Substitutions in a minibinder against a DUF4410 domain protein

The surface covered by the binder ran along a helix rich in acidic side chains and across neighbouring loops and short helical stretches that carried aromatic and other nonpolar groups. It belonged to a DUF4410 domain-containing protein from Alphaproteobacteria. All structures and outcomes described here came from a structural model and remain unverified predictions.

Target sequence: MVKLMSAGTLLFAMLAAGSAMAEPLQVNVSFGEAAQKKLEKTYGLREKAVIEEMVVDNLRETLKGGVARVDVVVHDMTANRPTFQELNDKPGLSLQSFGIGGADVSGKAYDAAGNLLGEASYNWTGDIFWADAAWVWSDTDRTLSVFARKLAKAVPG

Starting binder, 65 residues: MEYEKYRKGLFVLYRVFKKAKKPEELSLFFDIDDPGKFSPEVRELLKERGLSPEDFQDFLKLYFQ

Backbone model:
Amino acid sequence: MVKLMSAGTLLFAMLAAGSAMAEPLQVNVSFGEAAQKKLEKTYGLREKAVIEEMVVDNLRETLKGGVARVDVVVHDMTANRPTFQELNDKPGLSLQSFGIGGADVSGKAYDAAGNLLGEASYNWTGDIFWADAAWVWSDTDRTLSVFARKLAKAVPG
Amino acid sequence: MEYEKYRKGLFVLYRVFKKAKKPEELSLFFDIDDPGKFSPEVRELLKERGLSPEDFQDFLKLYFQ
Repeated sequence: MVKLMSAGTLLFAMLAAGSAMAEPLQVNVSFGEAAQKKLEKTYGLREKAVIEEMVVDNLRETLKGGVARVDVVVHDMTANRPTFQELNDKPGLSLQSFGIGGADVSGKAYDAAGNLLGEASYNWTGDIFWADAAWVWSDTDRTLSVFARKLAKAVPG
Repeated sequence: MEYEKYRKGLFVLYRVFKKAKKPEELSLFFDIDDPGKFSPEVRELLKERGLSPEDFQDFLKLYFQ
């Protein structure tokens, strides 16, 4: 893009084409009682945005056309390593502290008219052999990835 | 480390984990001791988020030491 001219018109045309292909999928994320309690009491509420982005990323990467909206509930999740809040709250913790993580998630996919296209749930706990190489949400992310694939299979087409 | 830099480092690491199929493949993306060896993909992710290679090295040292 280095040599493109002043290109309001060219950029607009390219952006319009890109915009027409971008972001058809709306993802609504909510947290169940156990997940919300962990965010409030232990992990820190700022982790909500991290987990929401991971849900959105996995669904947008995996679901194909025809799905307009997905409503997701993260019922529970467990971090592989201390979160930033945990490190601040407990002076003896370090990011070298690690354990098995995972998540319990469910969701429903809808078309633009609001018809239910499919639904899925997935509850998974990781493996100790993986845990020492994991980042904070590695096992949660793996659960979300499998969940997204299960939801995609549940949607016709 | 400041939370905003930590969060940005965390998302770069997240994207690396999405691309790595196994923990041992992480060395294809970064070398904790040498920011000059970070992969082109990592460098692009860092640029997108306004982190220097040295910022990401500091994050990685916190994470893996």

Every substitution was made in the binder, and each step was compared with the baseline, the best design up to that point. The starting design, which the model could not place reliably on the target, served as the first baseline.

Step 1, Met1Leu + Tyr14Lys + Arg15Asn, was expected to hurt. It altered the binder's N-terminus and two neighbours in its first helix, replacing an aromatic ring and shifting a positive charge back by one position. The variant had no dependable placement either, so there were no contacts to explain the result.

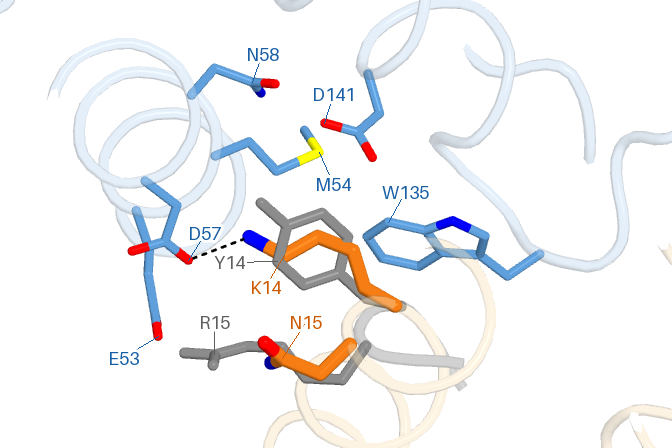
Tyr14Lys and Arg15Asn near target Glu53, Asp57 and Trp135, with old side chains in gray, new ones in orange and target residues in blue. Here and below, any dashes link polar atoms that lie close in one sampled model; a bond that most other predictions lack is treated as absent in the text.

In step 2, Leu10Phe + Phe11Arg + Arg49Ala was also expected to hurt. The first helix gained a ring at position 10 and traded one for a charge at position 11, while the third helix lost an arginine. The binding mode stayed unresolved, and the variant was dropped.

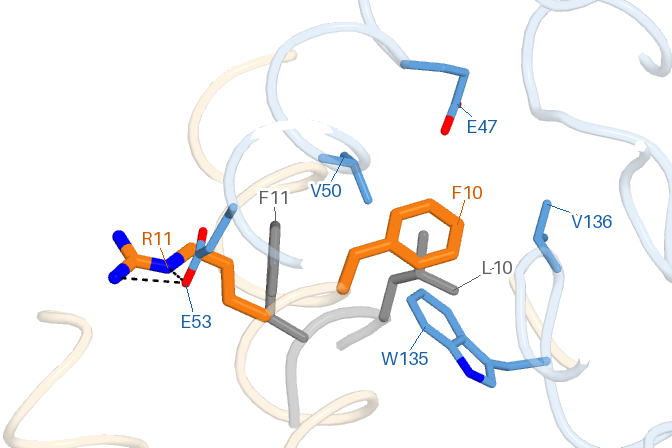
Leu10Phe and Phe11Arg beside target Glu47, Val50, Glu53 and Trp135.

Met1Gln + Tyr14Glu followed in step 3 and was expected to hurt. An added carboxylate might have been a poor match for an acidic surface, but with neither design reliably placed, this remained a guess.

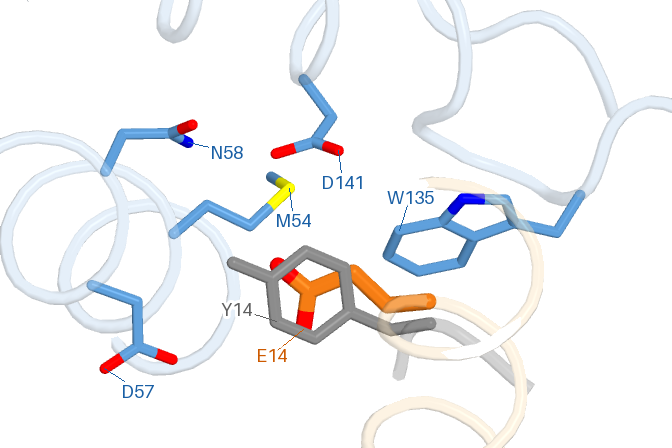
Tyr14Glu with target Met54, Asp57, Trp135 and Asp141.

Step 4 introduced Arg7Met + Leu10Gln + Lys18Arg, which was expected to help. A defined complex appeared, with all three new side chains in the first helix facing the target. Met7 lay against target Arg46 and Glu47, and Gln10 hydrogen-bonded to that same glutamate. Arg18 formed a hydrogen bond with target Asn58 and salt bridges with target Glu61 and Asp141.

Methionine plausibly removed a repulsion from target Arg46, glutamine offered a hydrogen-bond donor that leucine lacked, and arginine's broad guanidinium group could reach several partners at once. The credit could not be divided among them, and all three entered the baseline.

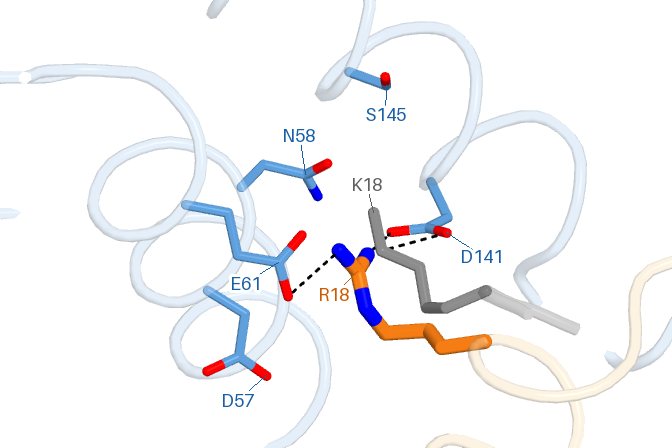
Lys18Arg among target Asp57, Asn58, Glu61 and Asp141.

Tyr14Arg, made alone in step 5, was expected to hurt. The binder's tyrosine had rested against target Glu53, Met54, Asp57 and Trp135, with a hydrogen bond to the aspartate. With arginine, the model no longer settled on a complex. Despite the nearby acids, a positive charge apparently could not replace a ring that fitted against methionine and tryptophan.

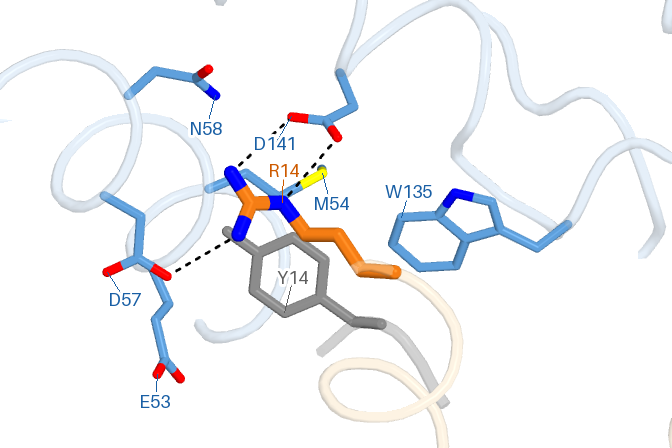
Tyr14Arg next to target Glu53, Met54, Asp57 and Trp135.

In step 6, Glu4Asp + Tyr14Leu + Arg49Ser was expected to hurt badly. Binder Glu4 had only grazed target Arg46, whereas binder Arg49 had formed a salt bridge with target Glu53. Leucine kept position 14 nonpolar but had neither tyrosine's flat ring nor its hydroxyl. The placement became unreliable, perhaps through the change at position 14, the removal of the salt bridge, or both.

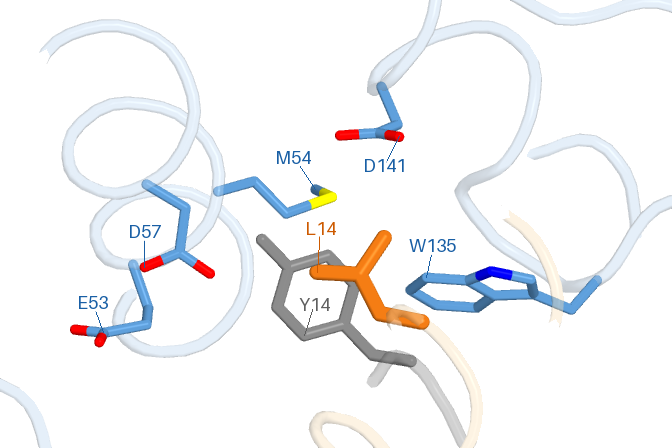
Tyr14Leu facing target Glu53, Met54, Asp57 and Trp135.

Step 7 combined Tyr6Phe + Met7Phe + Gln65Asn and was expected to hurt. In the baseline, binder Tyr6 touched target Phe84, Met7 met target Arg46 and Glu47, and the C-terminal Gln65 had a backbone hydrogen bond to target Gln96. The variant lacked a clear binding mode. A rigid ring may have fitted poorly where flexible methionine had been, though that substitution was not tested separately.

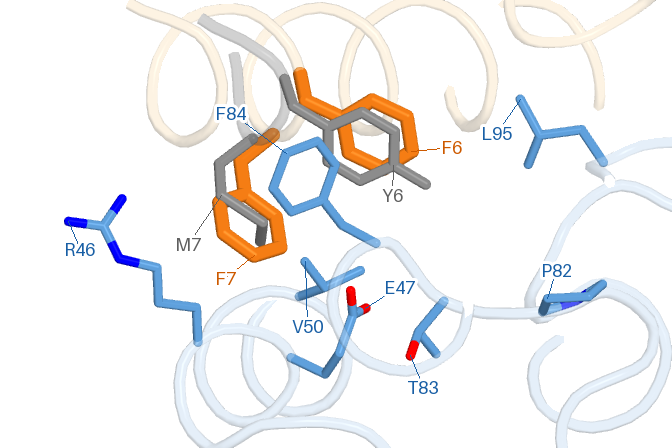
Met7Phe and Tyr6Phe near target Arg46, Glu47 and Phe84.

For Arg18Asn + Leu62Lys, in step 8, the expectation was that it would hurt considerably. Asparagine was short and neutral, unable to reproduce binder Arg18's salt bridges with target Glu61 and Asp141. In the fourth helix, lysine put a charge where leucine had brushed target Leu95. Either change could have contributed to the loss of a defined complex.

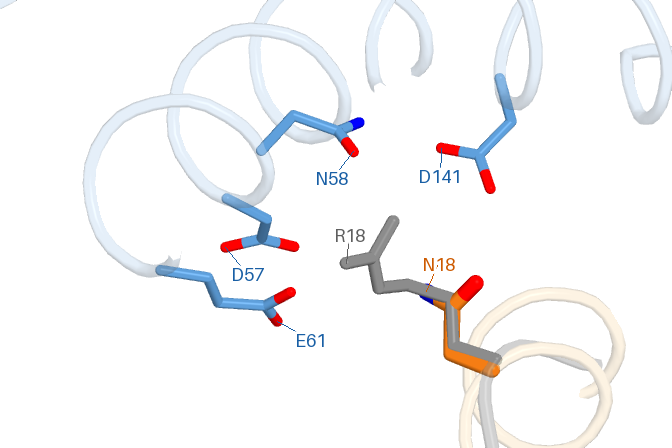
Arg18Asn, with the variant overlaid on the earlier design's pose, beside target Asp57, Asn58, Glu61 and Asp141.

Step 9, Phe11Ile + Phe17Trp, was expected to hurt. The complex persisted, and binder Trp17 kept phenylalanine's contacts with target Ala134 and Trp135 while extending to Ser138 and Asp141. Binder Tyr63 also gained contact with target Val136. However, Ile11 reached only target Val50, where phenylalanine had spanned Ala49, Val50 and Glu53, and binder Tyr14 lost its contact with target Glu53. Reduced coverage of the acidic helix may have outweighed the gains.

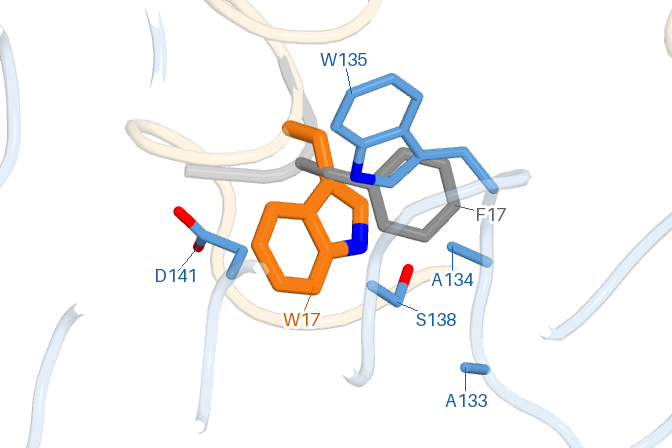
Phe17Trp alongside target Ala134, Trp135, Ser138 and Asp141.

Tyr14Trp + Phe17Met came in step 10 and was expected to hurt a great deal. Both original rings, a helical turn apart, had leaned on target Trp135. Tryptophan added bulk at position 14 and removed the hydroxyl suited to target Asp57, while methionine removed the ring at position 17. The model could not place the variant reliably, which suggested that an aromatic and a nonpolar side chain were not enough without the matching shapes.

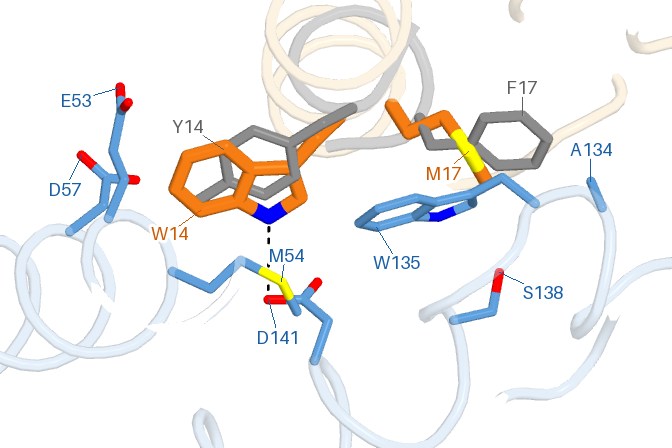
Tyr14Trp and Phe17Met around target Met54, Asp57, Ala134 and Trp135.

In step 11, Glu4Tyr + Arg18Gln was expected to hurt. Glutamine was longer than the asparagine tried earlier but still had no charge to pair with target Glu61 and Asp141, and the placement again became uncertain. Since binder Glu4 had made only marginal contact, the arginine seemed the likelier loss, although the two effects were not separated.

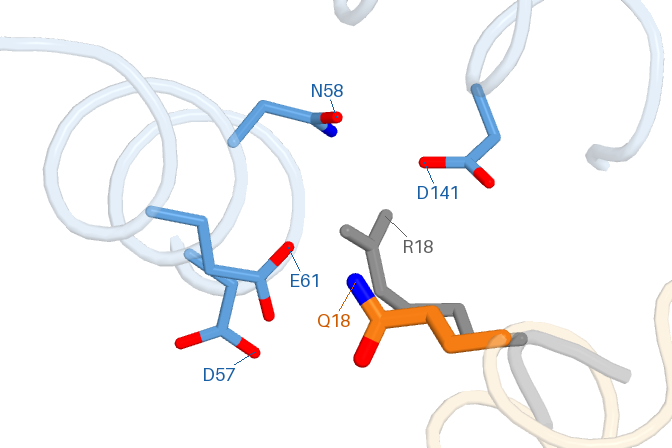
Arg18Gln with target Asp57, Asn58, Glu61 and Asp141.

Step 12 made the single substitution Tyr3Gln, which was expected to hurt. Near the start of the first helix, glutamine retained tyrosine's contacts with target Arg46 and Phe84 and added a hydrogen bond to the arginine. Binder Gln10 gained contact with target Val136 and Arg18 with target Asp57, while Phe17 lost target Ala134. These contacts did not readily explain the outcome, though a ring may have covered the site better than an amide.

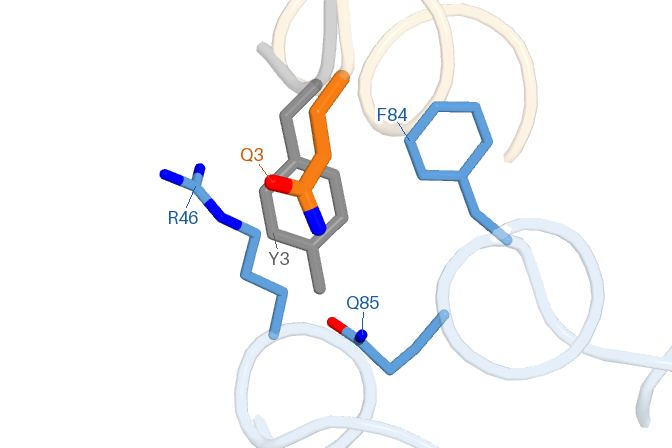
Tyr3Gln beside target Arg46, Phe84 and Gln85.

Gln10Tyr, in step 13, was expected to hurt severely. The binder's glutamine had hydrogen-bonded to target Glu47, and tyrosine left no dependable complex. Its hydroxyl could in principle donate a hydrogen bond too, so the likely problem was the size and geometry of the ring in this part of the interface.

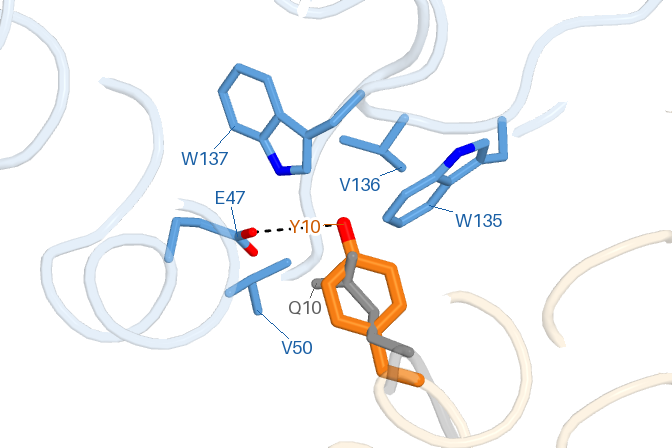
Gln10Tyr near target Glu47, Val50, Trp135 and Val136.

Step 14 tried Phe11Trp, which was expected to help greatly. In place of phenylalanine's contacts with target Ala49, Val50 and Glu53, tryptophan made a hydrogen bond to Glu53. Its indole NH offered a donor that phenylalanine lacked, a plausible advantage beside a carboxylate.

Binder Tyr3 also gained contact with target Gln85. Binder Arg49 lost its salt bridge to target Glu53, Arg18 its hydrogen bond to target Asn58, and Tyr14 its close packing with target Asp57, so the improvement did not require every earlier contact. Trp11 joined the baseline.

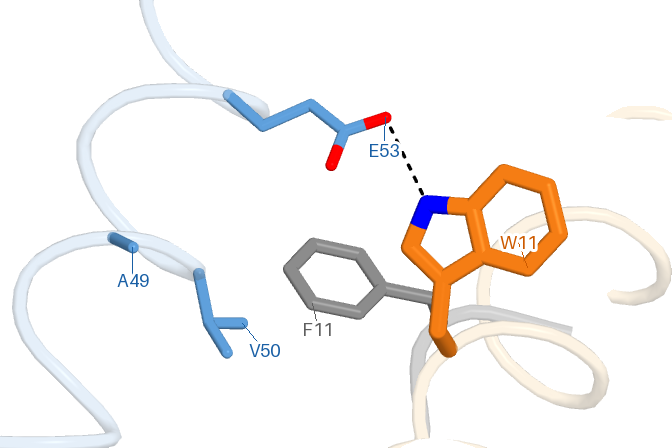
Phe11Trp against target Ala49, Val50 and Glu53.

In step 15, Trp11Leu + Arg49Lys was expected to hurt greatly. Leucine could not supply the hydrogen bond to target Glu53, and the binding mode became unresolved. Binder Arg49 had no persistent target contact by then and its replacement kept the charge, which pointed to the tryptophan as the more probable cause.

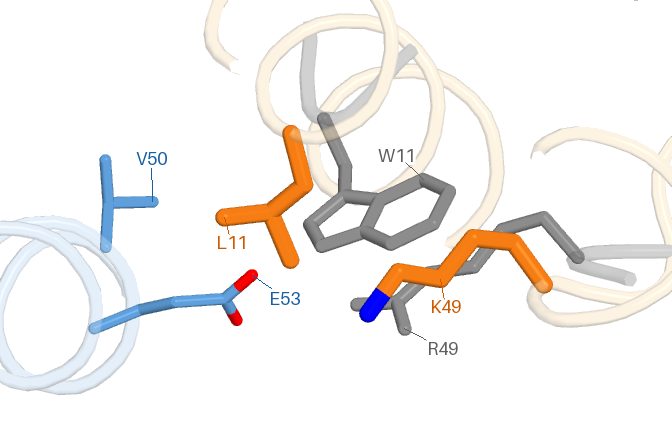
Trp11Leu and Arg49Lys with target Val50 and Glu53.

Step 16 paired Tyr6Leu + Arg15Lys and was expected to help. Both kept their predecessors' partners: leucine sat against target Phe84, and lysine formed salt bridges with target Glu53 and Asp57. Binder Met7 and Gln10 now also reached target Phe84, and Phe17 reached target Ala133, while Tyr3 lost its hold on target Gln85. The smaller leucine may have let the first helix settle more closely around Phe84, but neither substitution was isolated. Both were carried forward.

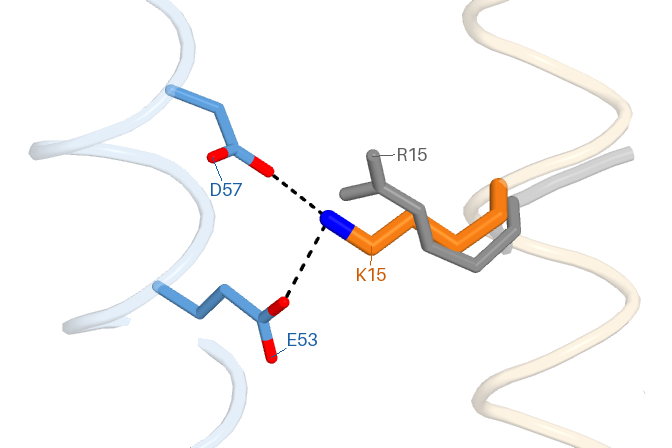
Arg15Lys facing target Glu53 and Asp57.

Tyr3Asp, tested in step 17, was expected to hurt. Aspartate formed a salt bridge with target Arg46 but gave up tyrosine's packing against that residue and target Phe84. Together with the glutamine variant, this suggested that the broad ring was worth more here than an added polar bond.

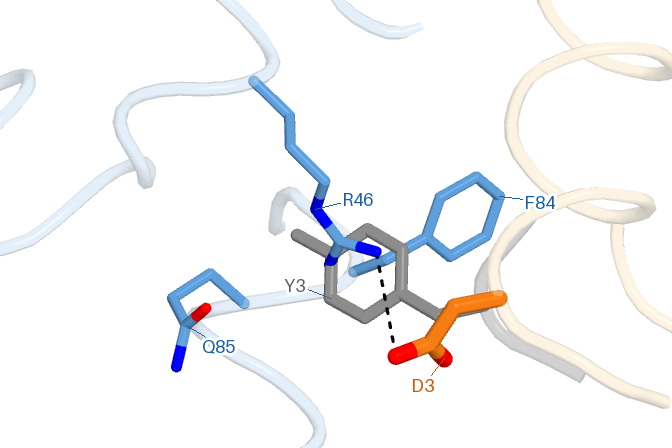
Tyr3Asp near target Arg46, Phe84 and Gln85.

In step 18, Trp11Leu + Pro23Met was expected to hurt substantially. Leucine touched target Val50 in place of the hydrogen bond to target Glu53. In the second helix, methionine reached target Ala134, where proline had only skimmed Ala133. Binder Arg49 regained its salt bridge with target Glu53 and Tyr63 met target Val136, but binder Leu13, Tyr14 and Leu62 lost contact with target Trp135, Glu53 and Leu95, respectively. A second large setback involving Leu11 strengthened the case for tryptophan, although leucine was never tested alone.

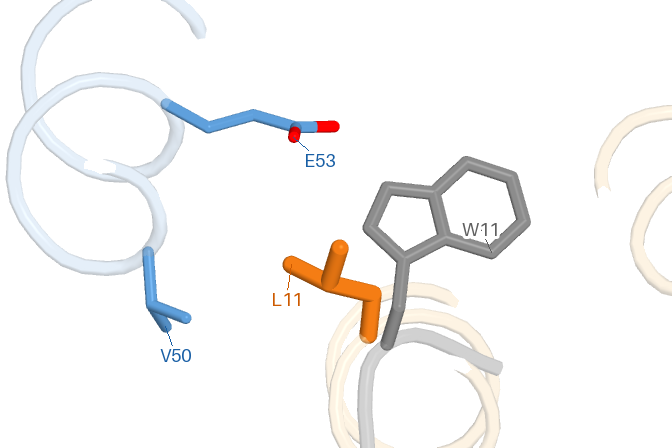
Trp11Leu beside target Val50 and Glu53.

Step 19, Tyr63Lys, was expected to hurt heavily. This tyrosine in the binder's fourth helix had nestled among target Arg81, Phe84, Leu95 and Trp135. It had also made backbone hydrogen bonds with target Arg81 and Gln96 and a hydrogen bond to the backbone of target Val136. With lysine, no reliable placement remained. A flexible, positive side chain was probably ill suited to a largely nonpolar pocket bordered by an arginine.

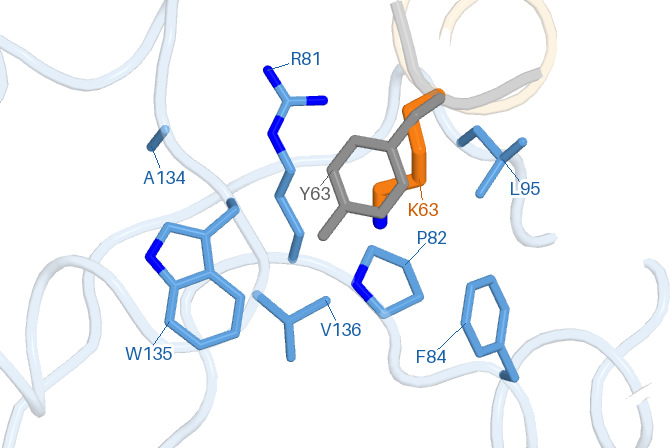
Tyr63Lys among target Arg81, Phe84, Leu95, Trp135 and Val136.

The best design overall was the baseline from step 16, carrying Tyr6Leu + Arg7Met + Leu10Gln + Phe11Trp + Arg15Lys + Lys18Arg. It had a confidently modelled interface and was predicted to be far better than the starting design.

Final binder: MEYEKLMKGQWVLYKVFRKAKKPEELSLFFDIDDPGKFSPEVRELLKERGLSPEDFQDFLKLYFQ

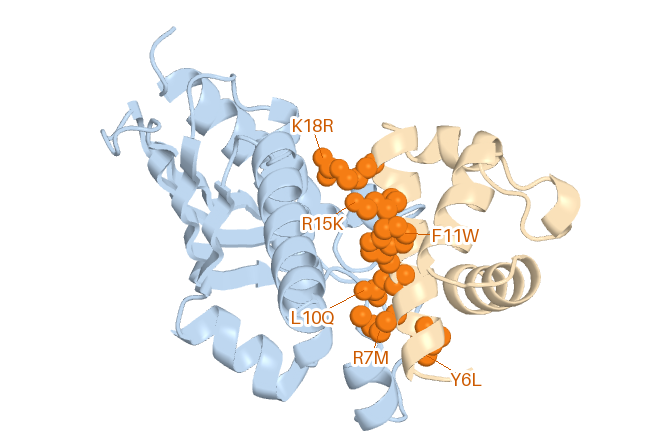
The whole final complex, with the target in pale blue, the binder in pale orange and side chains that differ from the start as orange spheres.

Along the target's acidic helix, the predictions favored hydrogen-bond donors and positive charges at particular places on the binder's first helix. Gln10 served target Glu47, Trp11 served target Glu53, and Tyr14 bonded to target Asp57 while covering Met54 and Trp135. Lys15 paired with target Glu53 and Asp57. Arg18 bridged target Glu61 and Asp141, and in the final model again hydrogen-bonded to Asn58.

Around target Phe84, Leu95 and Trp135, the predictions favored aromatic and nonpolar side chains. Binder Tyr3, Leu6, Met7 and Phe59 gathered around target Phe84, Leu13 and Phe17 lay against target Trp135, and Leu62 met target Leu95. Binder Tyr63 combined a ring for that pocket with a hydroxyl suited to the target's backbone.

The single substitutions argued most directly for keeping tryptophan at binder position 11 and for avoiding a bulky ring at 10, a positive charge in place of tyrosine at 14 or 63, and glutamine or aspartate at 3. The combined substitutions argued, less directly, against aliphatic side chains at 11 and neutral amides at 18. An added salt bridge or hydrogen bond was not favored when it came at the cost of a well-fitted ring.